# An antibody Fv against the mercuric transport protein periplasmic component

The target is the mercuric transport protein periplasmic component from Eubacteriales.

Target sequence: MKKIYALGDVTCSHCAQVMETKMSAIPGVTSAMISFKLKKVTVNMDDDKEAEVESQVLNLIENPVYCKTCPNR

Starting Fv, numbered sequentially along each chain: VH: EVQLVESGGGLVQPGGSLRLSCAASGFTFSDYEMNWVRQAPGKGLEWVSYIVDDGSSTYYADSVKGRFTISRDNAKNSLYLQMNSLRAEDTAVYYCARDGEEEVQGYDILYMEYWGQGTLVTVSS VL: DIVMTQSPLSLPVTPGEPASISCRSSQSVEFEEGLNLLDWYLQKPGQSPQLLIYLASKRASGVPDRFSGSGSGTDFTLKISRVEAEDVGVYYCMQSFSGSTFGQGTRLEIK

Structure prediction before any mutation:
């Protein structure tokens, strides 16, 4: 299945790439792709993993502690 | 009338630095997202970088990440591209481009509506 | 990265005849049903690029109605119903679903 999530304040392409990589590593995720001009992420996932995946995706969006510094700023 | 004028291109040695400028007029610059796009001589188009209207978010192509920095000064109606650690493959005409915007299905869709004339950067020994 | 592949790379056309340019993406660029993040640009000889089509099928301001775009997902087409001499140049597709990447270009020439 495919779901689209709104991104918060992602301030640079480095942090966007880190977030995308972490989402792609979630069990049950087949792909995660950020559309940076739309401020959205598109996540494809196994149909039977929706609740588990969504909880982790929303946590990554809402708690961006994994990326505190943007290089090239 | 919308106008975008690039400047600052020239000849530079590999490993050198150059700063490009894009002067905007005929619209409220601070309302619009901006892009840099380049074209190597005889080659196709390559998107380089993007900056949001208030300058708070920036994005780069992998080929320039870590070497190029996009910035803007909304008080001066100007867009910039700082290019460091230049390589021969960075030789290109550099265009600035202003996004247009349209709301479609609840999304604000952006597209590169207006383009400048370009400025040539040559990286050669 | 999403790779954009255009065909043909060179397209000689007799004036008044139709032309068709294909653009294929390595992954779907359909963001939501009916929303394909695929644009078309024309670069006329000696000029800067200009926007022709956005969202796969919407004509930009001032673009003649002989230009039309269609397709979805991974397969897109630009059509010119009757080619005119002013249509000469290089046509590029571009996706904006993940980053922004151009196709390699299609050179349209009058034969």
């Amino acid at each position: 299945m495919k779901k689209i999530y709104a991104l918060g304040d992602v301030t640079c392409s480095h942090c966007a790439q880190v977030m995308e990589t972490k989402m792609s590593a979630i069990p049950g995720v087949t792909s995660a792709m950020i559309s940076f001009k739309l401020k959205k992420v598109t996540v494809n996932m196994d149909d039977d993993k929706e609740a588990e995946v969504e909880s982790q995706v929303l946590n990554l969006i809402e708690n961006p502690v994994y990326c505190k510094t943007c290089p090239n700023r | 009338e919308v106008q975008l004028v690039e400047s600052g291109g020239g000849l530079v040695q590999p490993g050198g630095s150059l700063r490009l400028s894009c002067a905007a007029s005929g619209f409220t610059f601070s309302d619009y997202e901006m892009n840099w796009v380049r074209q190597a001589p005889g080659k196709g188009l390559e998107w380089v970088s993007y900056i949001v209207d208030d300058g708070s978010s920036t994005y780069y192509a992998d080929s320039v990440k870590g070497r190029f920095t996009i910035s803007r000064d909304n008080a001066k109606n100007s867009l910039y591209l700082q290019m460091n650690s230049l390589r021969a493959e960075d030789t290109a005409v550099y265009y600035c481009a202003r996004d247009g915007e349209e709301e479609v299905q609840g999304y604000d869709i952006l597209y590169m509506e207006y383009w400048g004339q370009g400025t040539l950067v040559t990286v050669s020994s | 990265d999403i790779v954009m592949t255009q065909s043909p790379l060179s397209l000689p056309v007799t004036p008044g005849e139709p032309a068709s340019i294909s653009c294929r993406s390595s992954q779907s660029v359909e963001f939501e049903e009916g929303l394909n993040l695929l644009d078309w640009y024309l670069q006329k000889p000696g000029q800067s690029p200009q926007l022709l089509i956005y969202l796969a099928s919407k004509r930009a301001s001032g673009v003649p109605d002989r230009f039309s775009g269609s397709g979805s997902g991974t397969d897109f087409t630009l059509k010119i119903s009757r080619v005119e001499a002013e249509d000469v140049g290089v046509y590029y597709c571009m996706q904006s679903f993940s980053g922004s990447t151009f196709g390699q270009g299609t050179r349209l020439e009058i034969k």

All structures and changes in binding described here are computed predictions, unconfirmed by measurement.

Candidate 1 has glutamine in place of light Glu32 and histidine in place of light Gly99. The glutamate, in CDR-L1, grazes target Lys2 and Ile4, and the glycine, in CDR-L3, grazes target Ile34 and Phe36. The predictions suggest that these mutations may render the Fv a less potent binder than the baseline, here the starting design. The variant cannot be placed reliably on the target, so there are no contacts to show which mutation is responsible. Neither is kept.

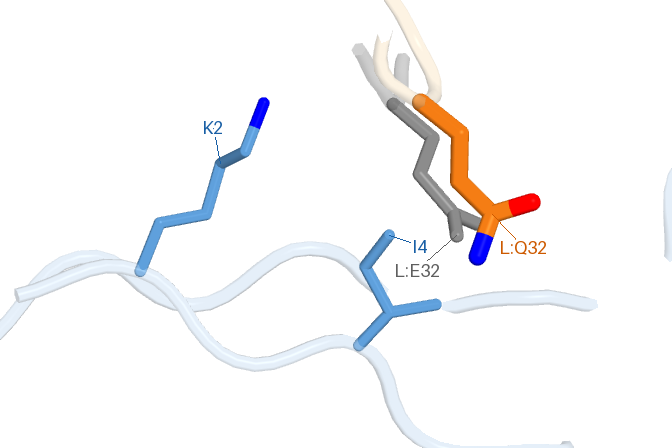
Glutamine in place of light Glu32 near target Lys2 and Ile4, with the old side chain gray, the new one orange and target residues blue. These views use one predicted model apiece and draw its polar contacts as dashes; some don't hold up in repeat predictions, and the text doesn't count them.

Candidate 2 puts tryptophan in place of both heavy Tyr59 and light Phe31. The tyrosine, in CDR-H2, hydrogen-bonds to the backbone of target Val10 and lies against Cys12, Ser13 and Phe36. The phenylalanine, in CDR-L1, rests on target Ile4, Leu38 and Lys40, while its backbone bonds to Lys2. The variant's affinity is estimated to be far lower than that of the baseline, which stands. No dependable binding geometry emerges. An indole may be too bulky for one or both of these occupied sites.

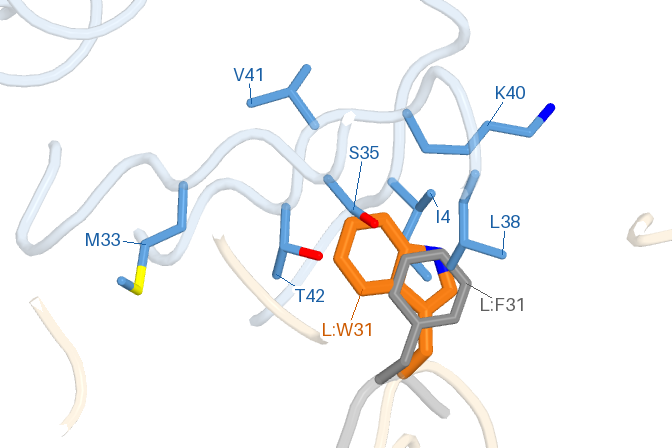
Tryptophan in place of light Phe31, among target residues including Ile4, Leu38 and Lys40.

Candidate 3 carries lysine in place of heavy Asp53 and glycine in place of light Ser98. The aspartate, in CDR-H2, has no lasting contact with the target, and the serine, in CDR-L3, only brushes target Glu20, Met33 and Ile34. According to the structural model, the pair increases binding, and this candidate becomes the baseline. Heavy Lys53 likewise finds no steady partner, while light Gly98 still brushes target Met33 and Ile34. These contacts do not explain the gain, though glycine may let the loop settle more comfortably, or the charge reversal may act at a distance.

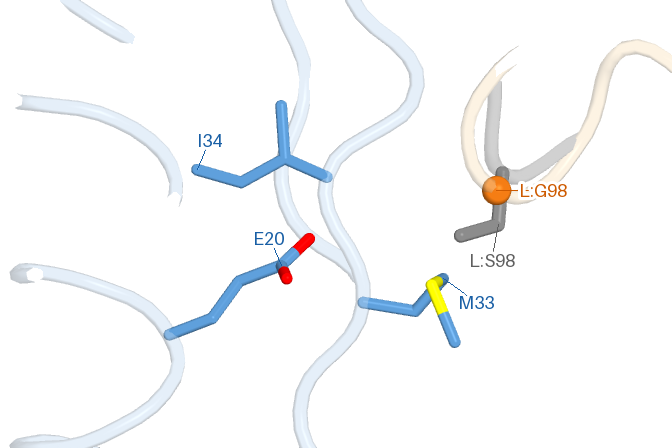
Glycine in place of light Ser98, beside target Glu20, Met33 and Ile34.

Candidate 4 alters CDR-H3, with asparagine in place of heavy Asp108 and glutamine in place of heavy Leu110. The aspartate just reaches target Leu38, and the leucine lies against target Lys37. Owing to these mutations, the complex is predicted to strengthen, and both join the baseline. Each new residue keeps its predecessor's contact, so the cause is uncertain. A polar amide may suit the surroundings of the charged lysine better than leucine does, but removing the aspartate's charge could also contribute.

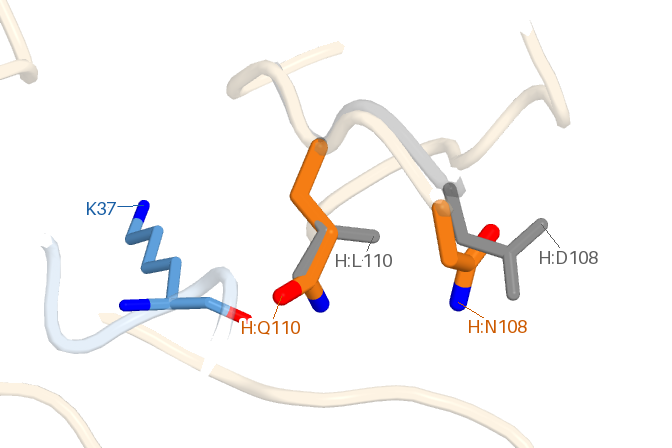
Glutamine in place of heavy Leu110 and asparagine in place of heavy Asp108, with target Lys37.

Candidate 5 restores two original residues, with leucine in place of heavy Gln110 and serine in place of light Gly98. The glutamine rests against target Lys37, and the glycine skims target Met33 and Ile34. Due to these reversions, the modelled interaction is severely undermined, and the baseline is retained. The restored residues meet the same partners, so the contacts offer no explanation. Because heavy Lys53 and Asn108 are still present, the result implies that heavy Gln110, light Gly98 or both are important, without separating the two.

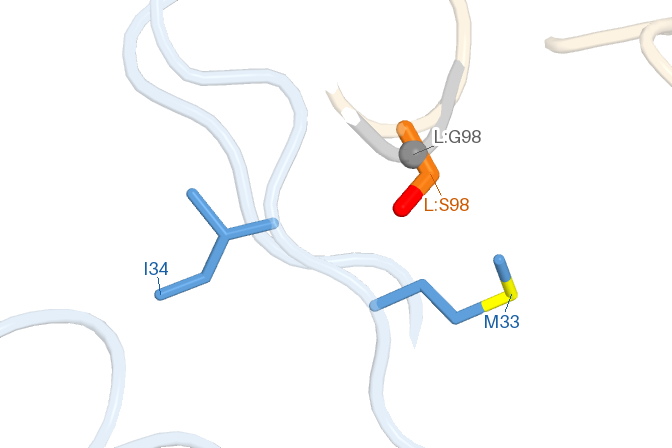
Serine in place of light Gly98, next to target Met33 and Ile34.

Candidate 6 has tryptophan in place of light Glu30 and leucine in place of light Phe97. In this baseline the glutamate, in CDR-L1, makes only glancing contact with target Lys2. The phenylalanine, in CDR-L3, presses on target Met33 and Thr42 and forms a backbone hydrogen bond to Ser35. Given these mutations, the variant is expected to fall far short of the baseline in binding, and it is set aside. Its position on the target is unresolved. Leucine may lack the broad face that an aromatic ring offers methionine, although the added tryptophan could equally be at fault.

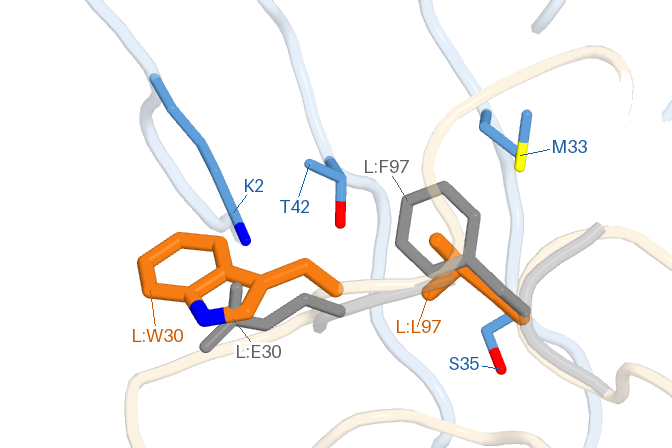
Leucine in place of light Phe97 and tryptophan in place of light Glu30, with target Lys2, Met33, Ser35 and Thr42.

Candidate 7 introduces lysine in place of heavy Met112 and phenylalanine in place of light Ser100. The methionine, in CDR-H3, sits at the fringe of target Lys37, and the serine, in CDR-L3, at the fringe of target Phe36. As computed, the pair may render the Fv a much less potent binder than the baseline, so neither is kept. No trustworthy arrangement of the complex is found. Repulsion between the two lysines is one plausible cause, and crowding by the new ring is another.

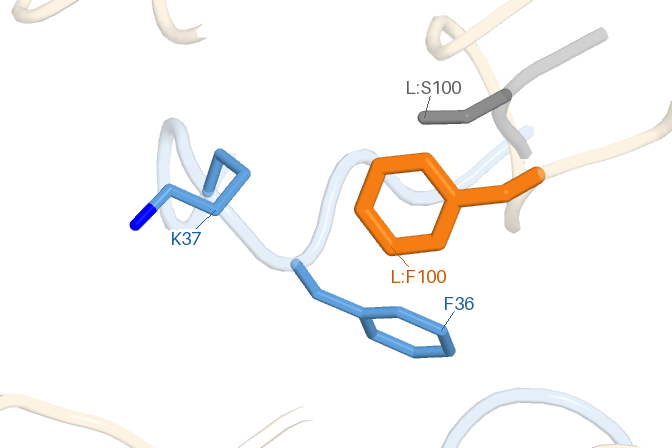
Phenylalanine in place of light Ser100, near target Phe36 and Lys37.

Candidate 8 has a single mutation, tryptophan in place of light Gly99, which scarcely reaches target Ile34 and Phe36. This variant's affinity is estimated to be higher than that of the baseline, which it replaces. The tryptophan hydrogen-bonds to target Ser13 and nestles against Ala16, Gln17, Ile34 and Phe36. Elsewhere, heavy Gln110 gains a hydrogen bond to the backbone of target Lys37, while light Leu37 loses its close contact with target Leu38. The indole probably fills vacant space between the target's helix and the segment bearing Ile34 and Phe36. Histidine here, in candidate 1, offers less nonpolar surface, but its accompanying mutation clouds the comparison.

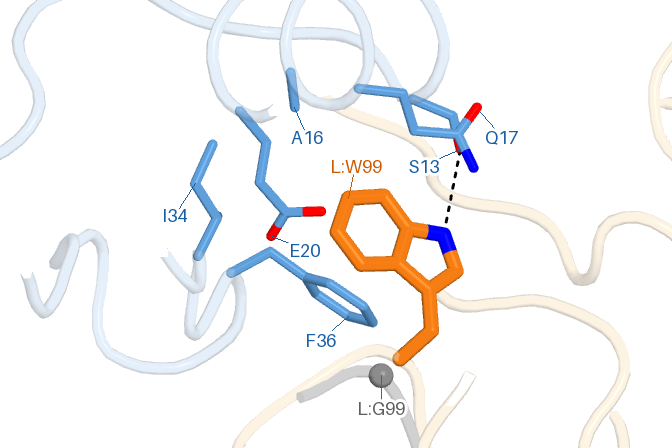
Tryptophan in place of light Gly99, with target Ser13, Ala16, Gln17, Glu20, Ile34 and Phe36.

Candidate 9 combines phenylalanine in place of heavy Tyr59 with glycine in place of light Ser96. The tyrosine now lies against target Ser13 and Phe36, and the serine, in CDR-L3, grazes target Ser35. According to the structural model, these mutations decrease binding, and the baseline stands. Heavy Phe59 contacts target Val10, Cys12, Ser13 and Phe36, whereas light Gly96 has no steady partner. Light Trp99 trades its hydrogen bond to target Ser13 for simple packing and loses its hold on Ile34. The missing hydroxyl or a looser CDR-L3 could account for the decline.

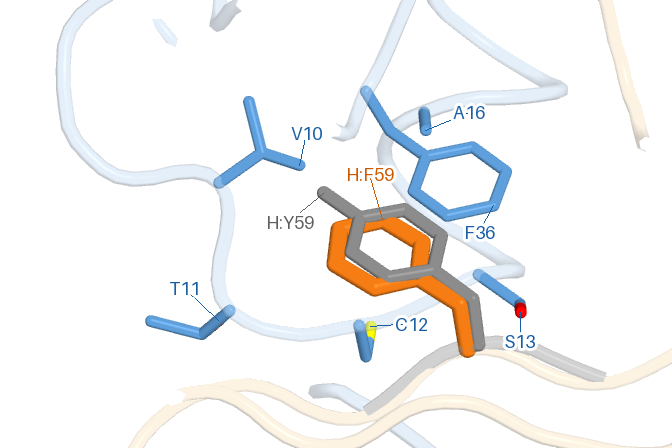
Phenylalanine in place of heavy Tyr59, among target residues including Val10, Cys12, Ser13 and Phe36.

Candidate 10 changes CDR-H2, with alanine in place of heavy Ser57 and lysine in place of heavy Thr58. The serine rests on target Thr11, and the threonine makes backbone-to-backbone hydrogen bonds with target Thr11 and Ser13. With these mutations, the complex is predicted to hold about as firmly as before, and the baseline is unchanged. Both new residues preserve those contacts, which probably depend little on the side chains. Heavy Lys65 gains a hydrogen bond to target His14, while light Trp99 loses its bond to target Ser13.

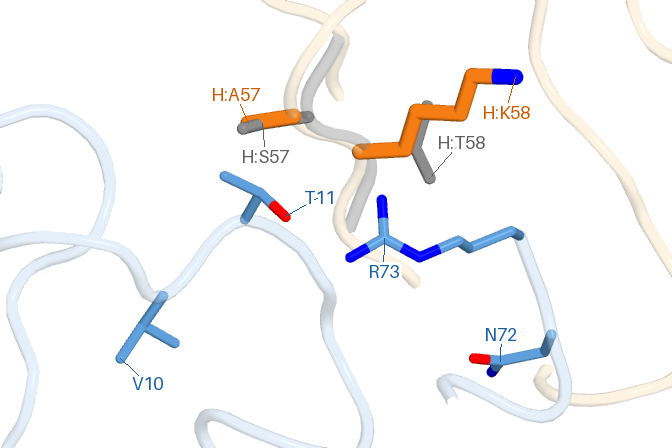
Lysine in place of heavy Thr58 and alanine in place of heavy Ser57, with target Val10, Thr11, Asn72 and Arg73.

Candidate 11 isolates alanine in place of heavy Ser57, the neighbor of target Thr11. The computed interaction is essentially undisturbed by this mutation, which is not adopted. Alanine rests on the same threonine, suggesting that the serine hydroxyl adds little.

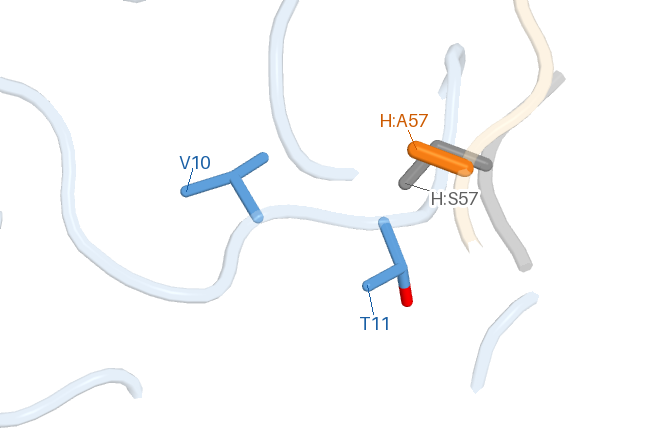
Alanine in place of heavy Ser57, beside target Val10 and Thr11.

Candidate 12 has phenylalanine in place of light Leu37, a CDR-L1 residue in faint contact with target Ser35 and Leu38. Given this mutation, the variant is expected to bind far more weakly than the baseline, and it is dropped. No reliable structure of the complex is available to show why. The larger, rigid ring may crowd the target or neighboring antibody loops, since a faint contact need not mean spare room.

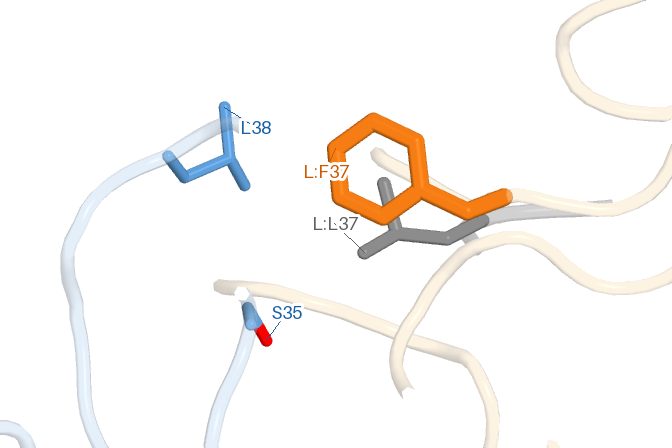
Phenylalanine in place of light Leu37, near target Ser35 and Leu38.

Candidate 13 has glutamine in place of heavy Tyr50, a CDR-H2 residue that lies against target Phe36 and Lys37. The model indicates that this mutation may leave the Fv far less potent at binding than the baseline, so the tyrosine stays. The variant's placement is uncertain. A flexible amide probably cannot replace the flat surface that tyrosine presents to a phenyl ring and to the hydrocarbon stem of a lysine.

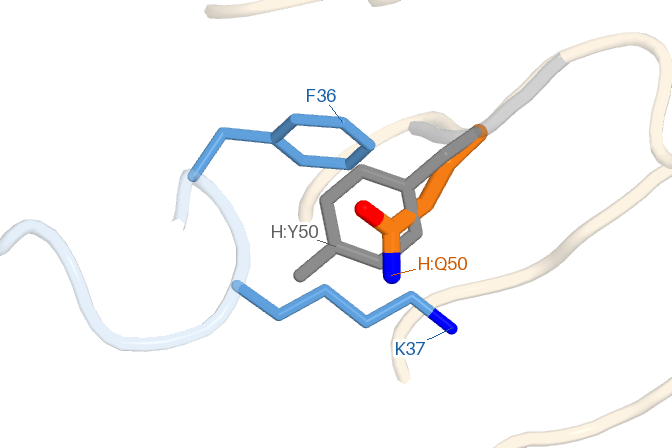
Glutamine in place of heavy Tyr50, laid onto the baseline's pose, with target Phe36 and Lys37.

Candidate 14 pairs lysine in place of heavy Thr58 with proline in place of light Ser100. The threonine's backbone bonds to those of target Thr11 and Ser13, while the serine now has no lasting target contact. The variant's affinity is estimated to be close to that of the baseline, which is retained. Heavy Lys58 keeps the bond to target Ser13 but not to Thr11, and it lies along target Arg73, hydrogen-bonding to that residue's backbone. Light Pro100 meets target Phe36. Light Glu32 and Leu37 settle against target Ile4 and Leu38 respectively, while heavy Ser57 leaves target Thr11. The gains and losses may simply cancel.

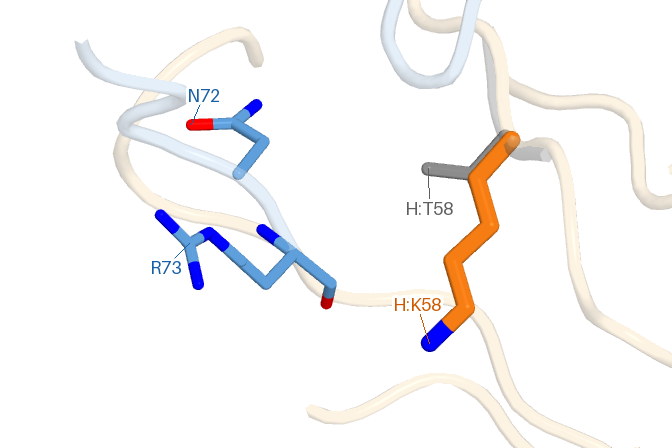
Lysine in place of heavy Thr58, with target Asn72 and Arg73.

Candidate 15 carries only lysine in place of heavy Thr58, the backbone partner of target Thr11 and Ser13. According to the structural model, the mutation leaves binding largely unaffected, and it is not carried forward. Of the backbone bonds, only that to target Ser13 remains, and light Trp99 loses its own hydrogen bond to that serine. As in candidate 10, this suggests that the tryptophan's value lies mainly in packing.

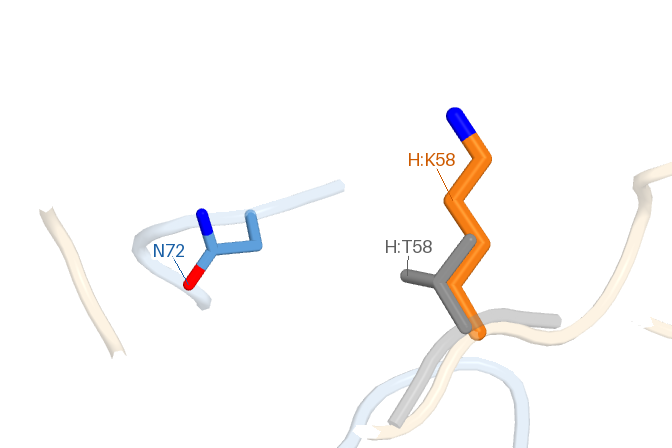
Lysine in place of heavy Thr58, near target Asn72.

The best design overall is candidate 8, which is predicted to bind far better than the starting Fv and has a confidently modelled interface. Its mutations are heavy Lys53, Asn108 and Gln110 and light Gly98 and Trp99.

Final Fv: VH: EVQLVESGGGLVQPGGSLRLSCAASGFTFSDYEMNWVRQAPGKGLEWVSYIVKDGSSTYYADSVKGRFTISRDNAKNSLYLQMNSLRAEDTAVYYCARDGEEEVQGYNIQYMEYWGQGTLVTVSS VL: DIVMTQSPLSLPVTPGEPASISCRSSQSVEFEEGLNLLDWYLQKPGQSPQLLIYLASKRASGVPDRFSGSGSGTDFTLKISRVEAEDVGVYYCMQSFGWSTFGQGTRLEIK

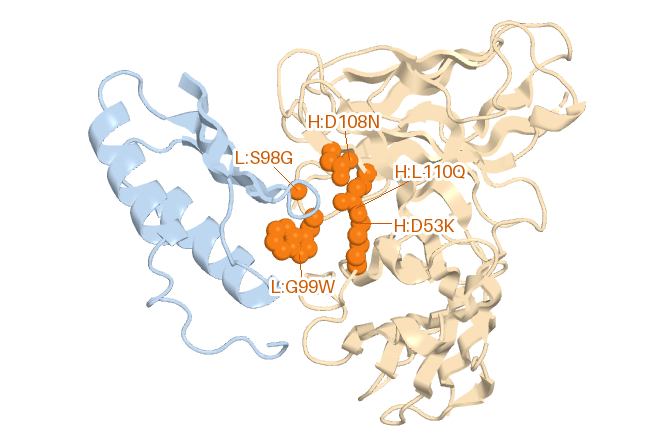
The whole final complex, with the target pale blue, the Fv pale orange and the side chains that differ from the start as orange spheres.

The predictions favor a binder that surrounds target Phe36 with aromatic side chains, here heavy Trp47, Tyr50 and Tyr59 and light Trp99. Single mutations give the clearest support to heavy Tyr50 and to light Trp99, whose large ring also reaches the target's helix. Target Lys37 is best served by polar partners: a salt bridge from heavy Asp99 and hydrogen bonds from heavy Asn35 and Gln110. Further rings cover the neighboring surface, light Phe97 on target Met33 and Thr42, and light Phe31 on target Ile4, Leu38 and Lys40. Glycine at light 98 with glutamine at heavy 110 is preferred to the original pair, while heavy 57 accepts alanine and heavy 58 accepts lysine without clear gain or cost.

The predictions disfavor trading the ring of heavy Tyr50 for an amide or enlarging light Leu37 to phenylalanine. Less certainly, because the mutations come in pairs, they also caution against replacing heavy Tyr59, light Phe31 or light Phe97, and against placing a positive charge beside target Lys37.